# Mutating a nanobody against a bacterial PC4 domain protein

An exposed leucine, set in a helix crowded with charged side chains, marked the binding site on this target, a bacterial protein containing a transcriptional coactivator p15 (PC4) C-terminal domain. Structures and outcomes alike were computed, so every statement about binding reflects a prediction, not a measurement.

Target sequence: MATENKKPNKPLHKIRLGAIQADIWEQVPEKGQPFLTVSFTRSYKNNSDEWKNGHSFSQEHLDTLRDVTLEAKEWMRQHPLSKATAA

Starting nanobody: QVQLVESGGGLVQAGGSLRLSCAASGFTSSVWRMEWYRQAPGKEREGVASIYSSGHGTRYADSVKGRFTISRDNAKNTVYLQMNSLKPEDTAVYYCNVGTISVDGDTPTYWGQGTQVTVSA

Backbone model:
């Protein structure tokens, strides 16, 4: 009857502008309150013509990264603790 | 001080087109995003399209992709929504929304009054 801890295999929310994506995750620790995190990636093709995700950004991507960051910040404020305090 | 004024709504037959405008004035903070939302009777307000000051992105709701185009004129501080191939399901009040950045890093938003779009069969 006891259920095993569910592990997230996808983010709660994704934001993409061009090559830049933010993924927003709910983290559920064994102890303590759930909390949100965000990760940022940049899509690119490698030398083998395969799409990859990197964590570095060149100058030309920074304005888009800023917009994606603002979107993520806004979303997280409006959805602060999907299961946090479990009132 | 801050004002958003939508215009261009009206009654149109299915298959027709409308162009909405939203003129923004009174902003002293940086505007980073301009959006259109809509709300049909008895439904929640939903996002329709977004355009960013970076000039590098637009986003559309799946229900309007290929039919609606968002654009902006930074010199006039105006955002537009070109709506083609209109359907009765597009009937709603359309609202303009502007996102800014405050000096303390908050991202407040501002809403217009809305403009009615009615698409008849």
């Amino acid at each position: 009857m006891a259920t095993e801890n569910k592990k997230p295999n996808k983010p709660l929310h994704k934001i993409r502008l061009g090559a830049i994506q933010a993924d927003i995750w709910e983290q559920v620790p064994e102890k303590g309150q759930p909390f949100l995190t965000v990760s940022f990636t940049r899509s690119y093709k490698n030398n083998s013509d395969e799409w990859k995700n990197g964590h570095s950004f060149s100058q030309e991507h920074l304005d888009t990264l800023r917009d994606v960051t603002l979107e993520a910040k806004e979303w997280m404020r409006q959805h602060p603790l999907s299961k946090a305090t479990a009132a | 001080q801050v004002q958003l004024v939508e215009s261009g709504g009206g009654l149109v037959q299915a298959g027709g087109s409308l162009r909405l405008s939203c003129a923004a004035s009174g902003f002293t903070s940086s505007v980073w995003r301009m959006e259109w939302y809509r709300q049909a009777p008895g439904k929640e307000r939903e996002g329709v399209a977004s355009i960013y000051s970076s000039g590098h992105g637009t986003r559309y709701a799946d229900s309007v992709k290929g039919r609606f185009t968002i654009s902006r004129d930074n010199a006039k501080n105006t955002v537009y929504l070109q709506m083609n191939s209109l359907k009765p399901e597009d009937t709603a009040v359309y609202y303009c929304n502007v996102g800014t950045i405050s000096v303390d890093g908050d991202t407040p938003t501002y809403w217009g009054q809305g403009t009615q779009v009615t698409v008849s069969a």

Numbering runs sequentially along each chain, without an antibody scheme. The site comprised that leucine, Leu70, the helical stretch around it from Asp63 to Arg77, and a strand bearing Leu17. Each round mutated the incumbent, the best design so far. Below, mutated residues belong to the nanobody and their contact partners to the target.

Round 1. Asp106 to Glu and Thr107 to Glu altered CDR3, where Asp106 had grazed Arg77 and Thr107 had brushed Leu70, Glu74 and Arg77. The variant ranked worse. It could not be placed reliably on the target; a carboxylate at 107 may have suited neither greasy Leu70 nor acidic Glu74.

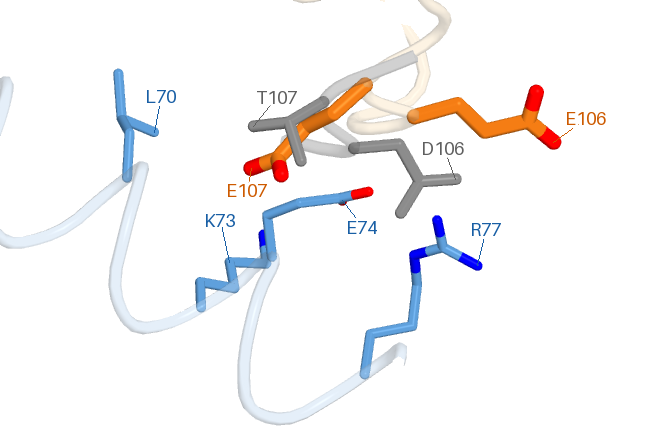
Asp106 to Glu and Thr107 to Glu near Leu70, Glu74 and Arg77, with old side chains gray, new ones orange and target residues blue. Only one of the repeated predictions is pictured each time, with dashes for its possible hydrogen bonds; only those that persist from model to model count as bonds in the text.

Round 2. Tyr52 to Phe came with Gly105 to Leu. In CDR2, Tyr52 had rested against Leu17, Asp67 and Glu71, hydrogen bonding to the last, while the Gly105 backbone bonded to Lys73. Predicted binding was worse. No dependable pose emerged to separate the lost hydroxyl from the added bulk.

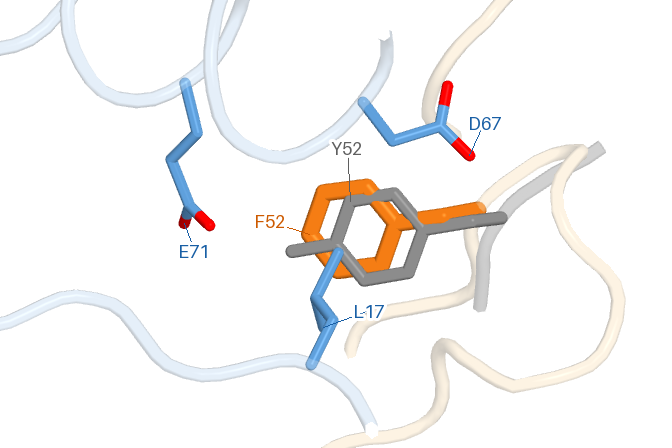
Tyr52 to Phe beside Leu17, Asp67 and Glu71.

Round 3. Ser30 to Asn changed a CDR1 residue without a steady partner, and Tyr52 to Arg replaced the ring lying on Leu17, Asp67 and Glu71. The modelled interface deteriorated. Its geometry was uncertain, but arginine, despite the nearby acids, may have covered Leu17 poorly.

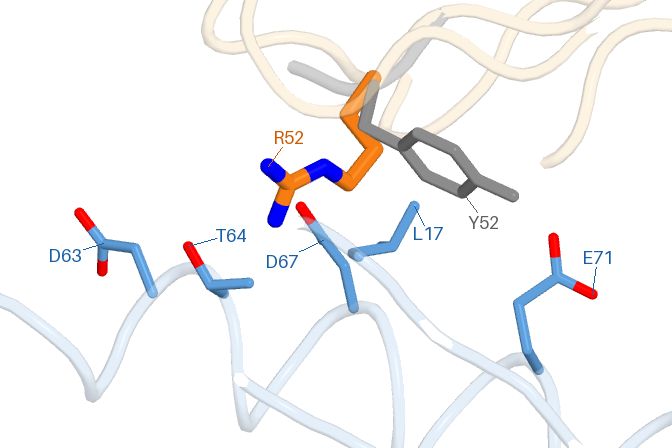
Tyr52 to Arg, overlaid on the earlier pose, near Leu17, Asp67 and Glu71.

Round 4. Ser30 to Trp enlarged the same CDR1 position, and Ser54 to Arg replaced a serine that touched Asp63 and hydrogen bonded to Asp67. Together they were predicted to be damaging. With no trustworthy pose, the cause stayed open.

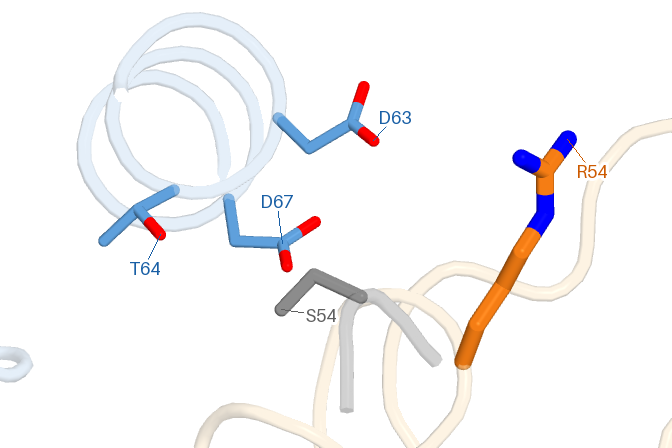
Ser54 to Arg near Asp63, Thr64 and Asp67.

Round 5. Tyr52 to Phe and Ser54 to Gly removed the hydroxyls from residues bonded to Glu71 and Asp67, respectively. This design ranked better and became the incumbent. Phe52 still lay against Leu17, Asp67 and Glu71, while Gly54 only skimmed Asp63, Arg66 and Asp67. The ring apparently mattered more than its hydroxyl, though the contacts did not explain the gain.

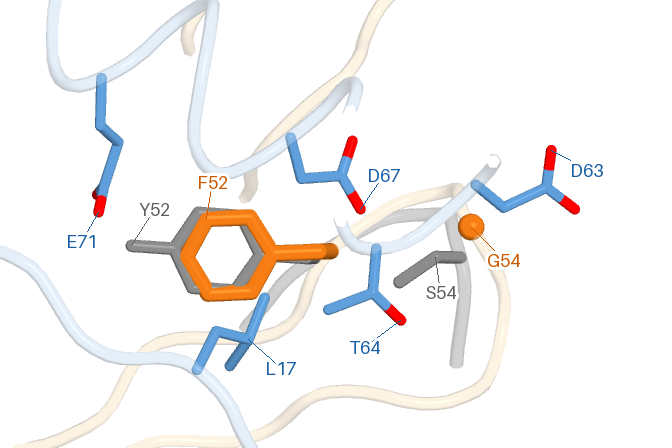
Tyr52 to Phe and Ser54 to Gly with Leu17, Asp63, Asp67 and Glu71.

Round 6. Gly55 to Ser added a side chain where there had been no stable contact, and Thr107 to Leu replaced a residue just reaching Leu70 and Glu74. The modelled interface improved, and both were carried forward. Ser55 nestled against Asp63 and Thr64, bonding to Asp67 through backbone and side chain. Leu107 lay across Leu70, Lys73 and Glu74. Either the polar anchoring or the added nonpolar cover could have helped.

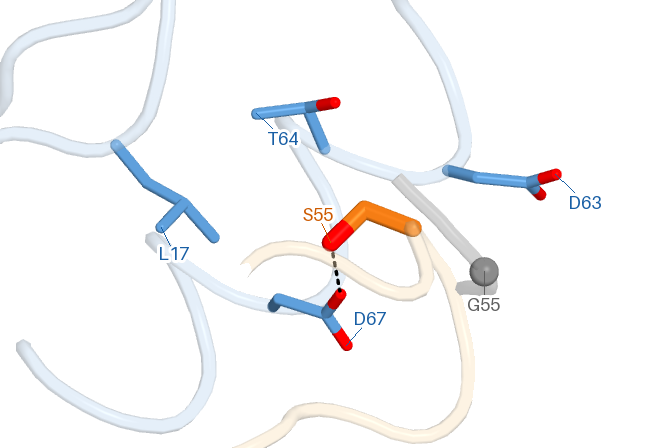
Gly55 to Ser with Asp63, Thr64 and Asp67.

Round 7. Gly54 to Asp was paired with Asp106 to Asn. In the incumbent, the Gly54 backbone bonded to Asp67, and Asp106 formed a salt bridge with Arg77. The variant was predicted to bind far worse. No reliable placement was found; plausibly Asp63 and Asp67 repelled the new acid, while neutral asparagine could not preserve the salt bridge.

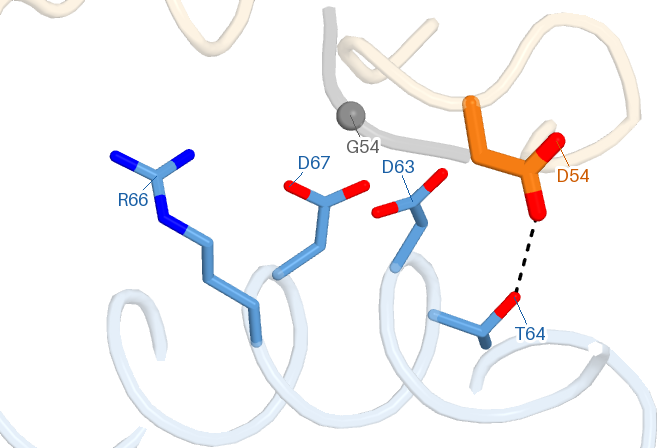
Gly54 to Asp near Asp63, Arg66 and Asp67.

Round 8. Gly54 to Asp and Ser55 to Arg changed neighbors that both hydrogen bonded to Asp67. The pair ranked far worse. The pose was unresolved, but acid repulsion at 54 or crowding at 55 could account for the loss.

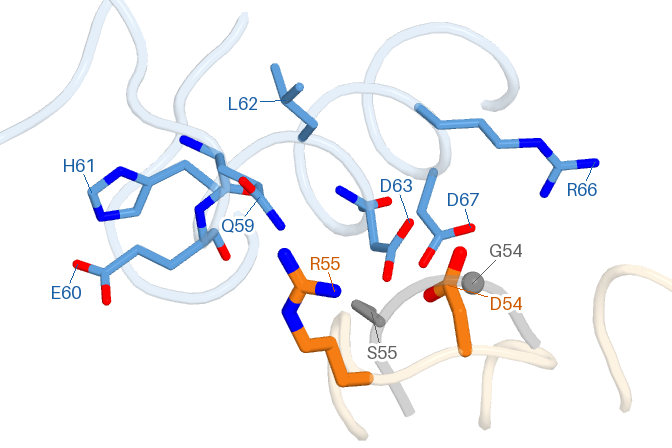
Gly54 to Asp and Ser55 to Arg, overlaid on the earlier pose, near Asp63, Arg66 and Asp67.

Round 9. Gly105 to Asp altered the residue whose backbone held Lys73, and Leu107 to Ile reshaped the side chain covering Leu70, Lys73 and Glu74. The design was predicted to bind worse. Asp105 gained a salt bridge to Lys73 and a backbone bond to Arg77, but Ile107 missed Leu70, and Ser55 lost its packing against Asp63. The lost packing may have outweighed the new charge pair.

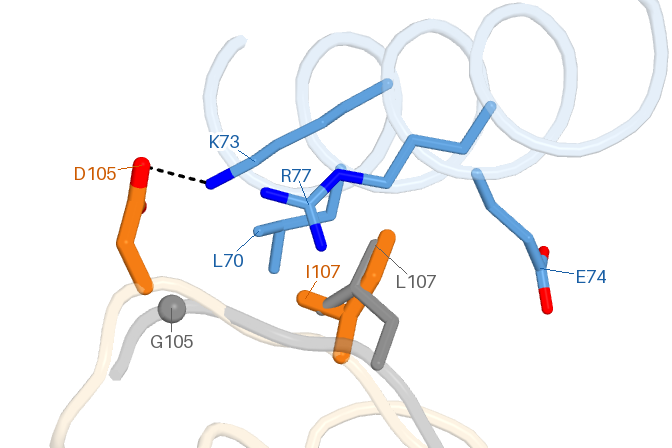
Gly105 to Asp and Leu107 to Ile with Leu70, Lys73, Glu74 and Arg77.

Round 10. Gly54 to Arg and Asp106 to Trp put large side chains at the positions bonded to Asp67 and bridged to Arg77. They were predicted to be tolerated, ranking about level, and the incumbent stayed. Arg54 reached Asp63 but also pressed near the like-charged Arg66, while Trp106 leaned on Arg77. Gains and losses may have cancelled.

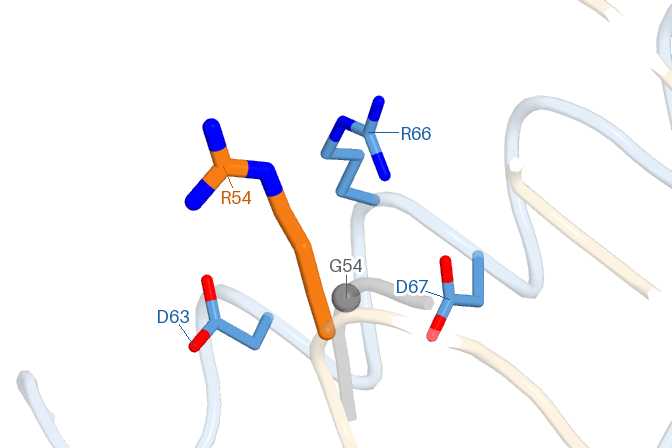
Gly54 to Arg with Asp63, Arg66 and Asp67.

Round 11. Phe52 to Leu removed the ring on Leu17, Asp67 and Glu71, and Ser55 to Gly removed the hydroxyl bonded to Asp67. The modelled interface deteriorated sharply. No convincing pose remained. Since earlier designs had managed with Gly55, losing the ring probably contributed.

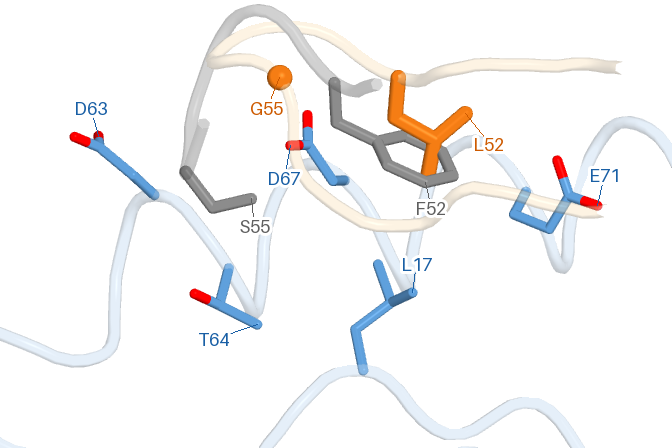
Phe52 to Leu and Ser55 to Gly near Leu17, Asp63, Asp67 and Glu71.

Round 12. Phe52 to His offered Leu17, Asp67 and Glu71 a different ring, while Asp106 to Glu lengthened the acid paired with Arg77. Predicted binding was much worse. The placement was uncertain, though the smaller, more polar histidine may have been a poor partner for Leu17.

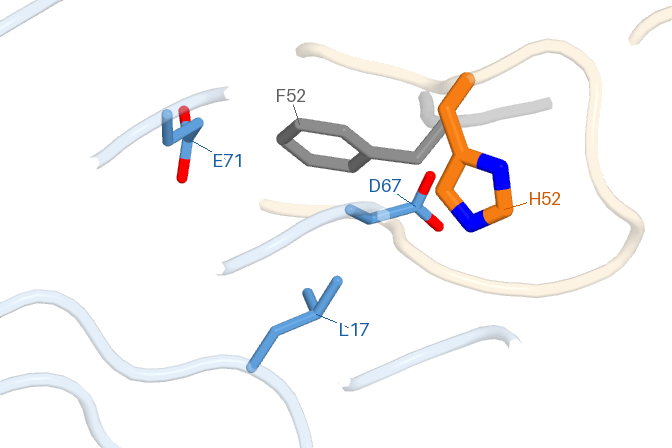
Phe52 to His, overlaid on the earlier pose, beside Leu17, Asp67 and Glu71.

Round 13. Ser53 to Ile and Gly54 to Lys replaced a serine that brushed Asp67 and the glycine whose backbone bonded to it. The combination was predicted to be advantageous and became the incumbent. Ile53 had no consistent partner, and Lys54 lay against Asp63. A positive charge plausibly suited this acidic patch, although no salt bridge appeared and Ile53 could have acted through loop shape.

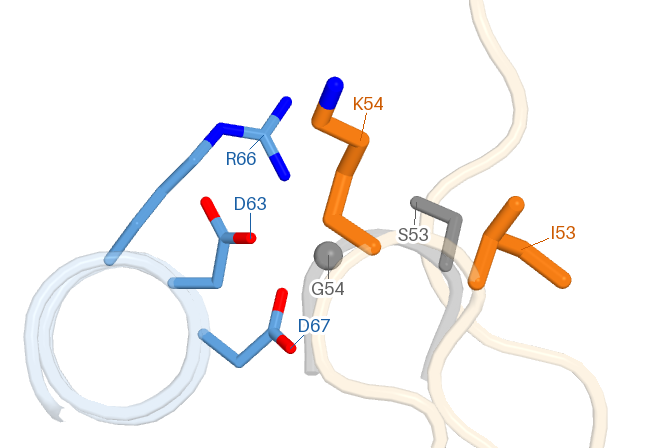
Ser53 to Ile and Gly54 to Lys with Asp63, Arg66 and Asp67.

Round 14. Ile101 to Trp enlarged a CDR3 residue resting on Leu70, and Asp106 to Trp replaced the acid bridged to Arg77. This variant ranked far worse. Trp101 still touched Leu70, but Trp106 had no steady contact. Because Trp106 had been tolerated in round 10, bulk at 101 may have disturbed the loop.

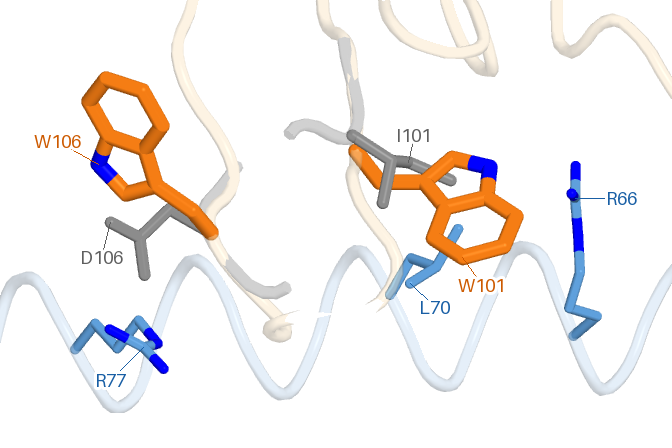
Ile101 to Trp and Asp106 to Trp with Arg66, Leu70 and Arg77.

Round 15. Ser55 to Leu and Gly105 to Glu changed the residues hydrogen bonded to Asp67 and Lys73, respectively. They were predicted to be severely damaging. No pose was dependable, but leucine lacks serine's hydroxyl, and glutamate may have constrained a loop that needed glycine's flexibility.

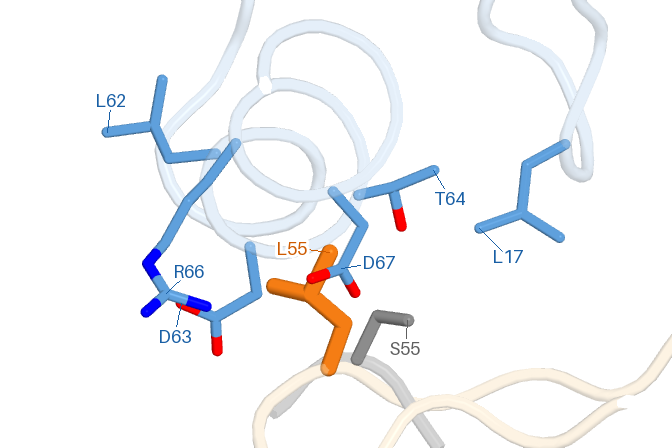
Ser55 to Leu, overlaid on the earlier pose, near Asp63, Thr64 and Asp67.

Round 16. Ser55 to Ala removed just the hydroxyl bonded to Asp67, while Gly105 to Asp again altered the backbone partner of Lys73. The design was predicted to bind far worse. It lacked a reliable pose, and its steeper fall than round 9, which also carried Asp105, hinted that the hydroxyl mattered.

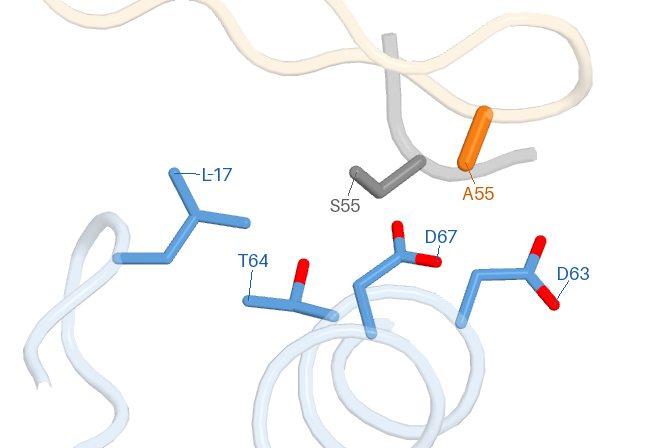
Ser55 to Ala, overlaid on the earlier pose, near Asp63, Thr64 and Asp67.

Round 17. Ser55 to Asn put an amide at the position touching Asp63, Thr64 and Asp67, and Ile101 to Tyr changed the side chain on Leu70. The modelled interface deteriorated greatly. The arrangement was unresolved; either larger residue may have fitted badly.

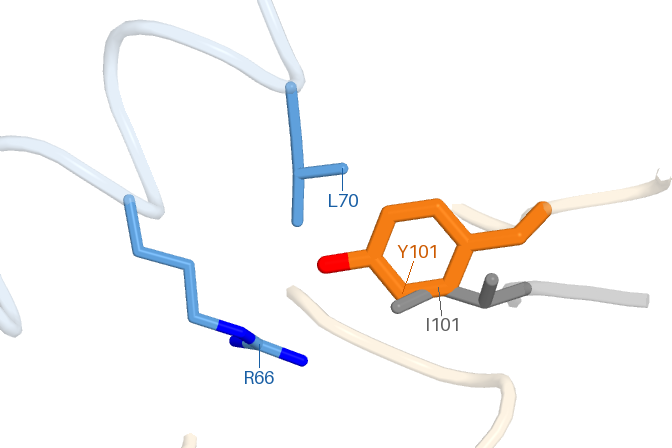
Ile101 to Tyr, overlaid on the earlier pose, near Arg66 and Leu70.

Round 18. Lys54 to Thr shortened the side chain against Asp63, and Ser55 to Gly stripped the one bonded to Asp67. The variant ranked much worse. It had no credible placement, perhaps because CDR2 lost both charge and hydrogen bonding at the acidic patch.

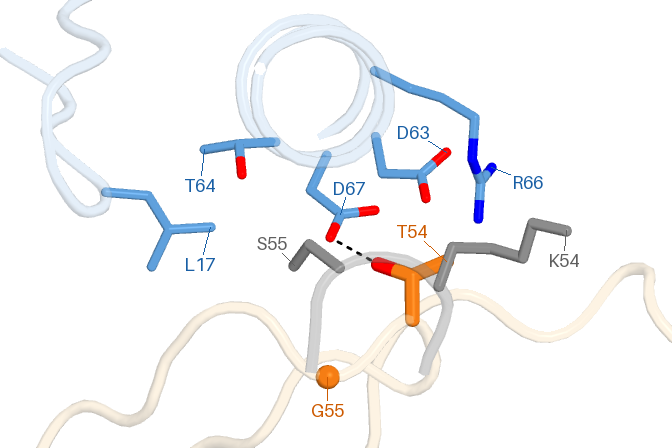
Lys54 to Thr and Ser55 to Gly near Asp63, Thr64 and Asp67.

Round 19. Ser55 to Lys brought a positive charge to the position facing Asp63, Thr64 and Asp67, while Ile101 to Leu changed the branching against Leu70. Predicted binding was far worse. No secure pose was obtained; lysine may have been too long for the serine's niche despite its complementary charge.

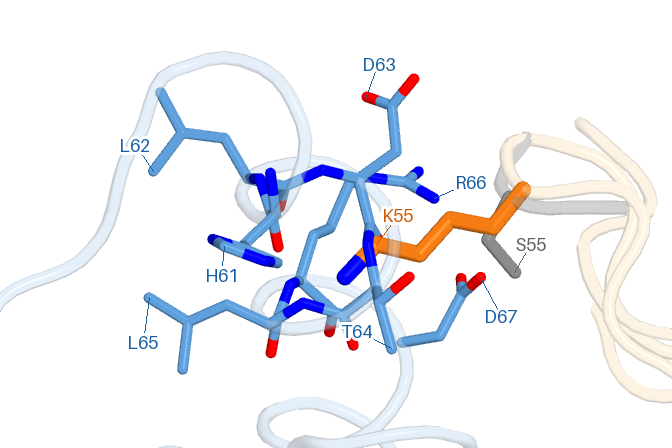
Ser55 to Lys, overlaid on the earlier pose, near Asp63, Thr64 and Asp67.

The best design came from round 13 and carried Tyr52 to Phe, Ser53 to Ile, Ser54 to Lys, Gly55 to Ser and Thr107 to Leu. It ranked far better than the start, with moderate confidence in its predicted interface.

Final nanobody: QVQLVESGGGLVQAGGSLRLSCAASGFTSSVWRMEWYRQAPGKEREGVASIFIKSHGTRYADSVKGRFTISRDNAKNTVYLQMNSLKPEDTAVYYCNVGTISVDGDLPTYWGQGTQVTVSA

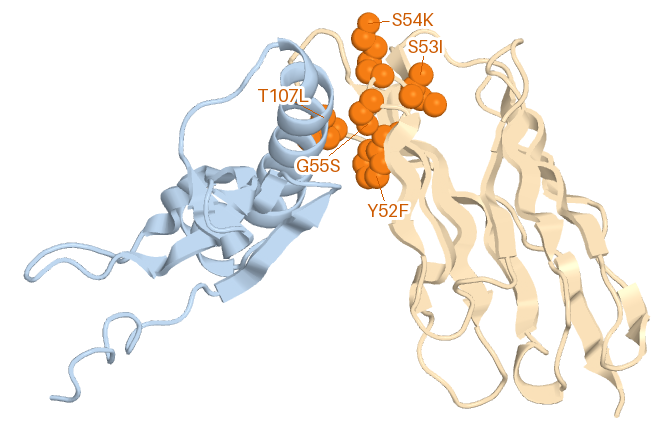
The final complex, with the target pale blue, the nanobody pale orange and the side chains that differ from the start as orange spheres.

The predictions favored nonpolar cover for the target's leucines: the nanobody's Phe52 over Leu17, and its Trp32, Ile101 and Leu107 around Leu70. At the target's Asp63, Thr64 and Asp67, they favored a small hydrogen-bonding serine at binder position 55, with lysine beside it at 54. Gly105 and Asp106 suited the target's basic Lys73 and Arg77, although the latter salt bridge was dispensable in one variant. The nanobody's Arg33 and Arg59, never mutated, paired with the target's Glu71, and Arg33 also with Glu74.

Because mutations came in pairs, individual assignments remained inferences. Within that limit, the predictions argued against acids at binder positions 54 and 107, arginine, leucine or histidine at 52, large aromatics at 101, and replacing Ser55 or Gly105.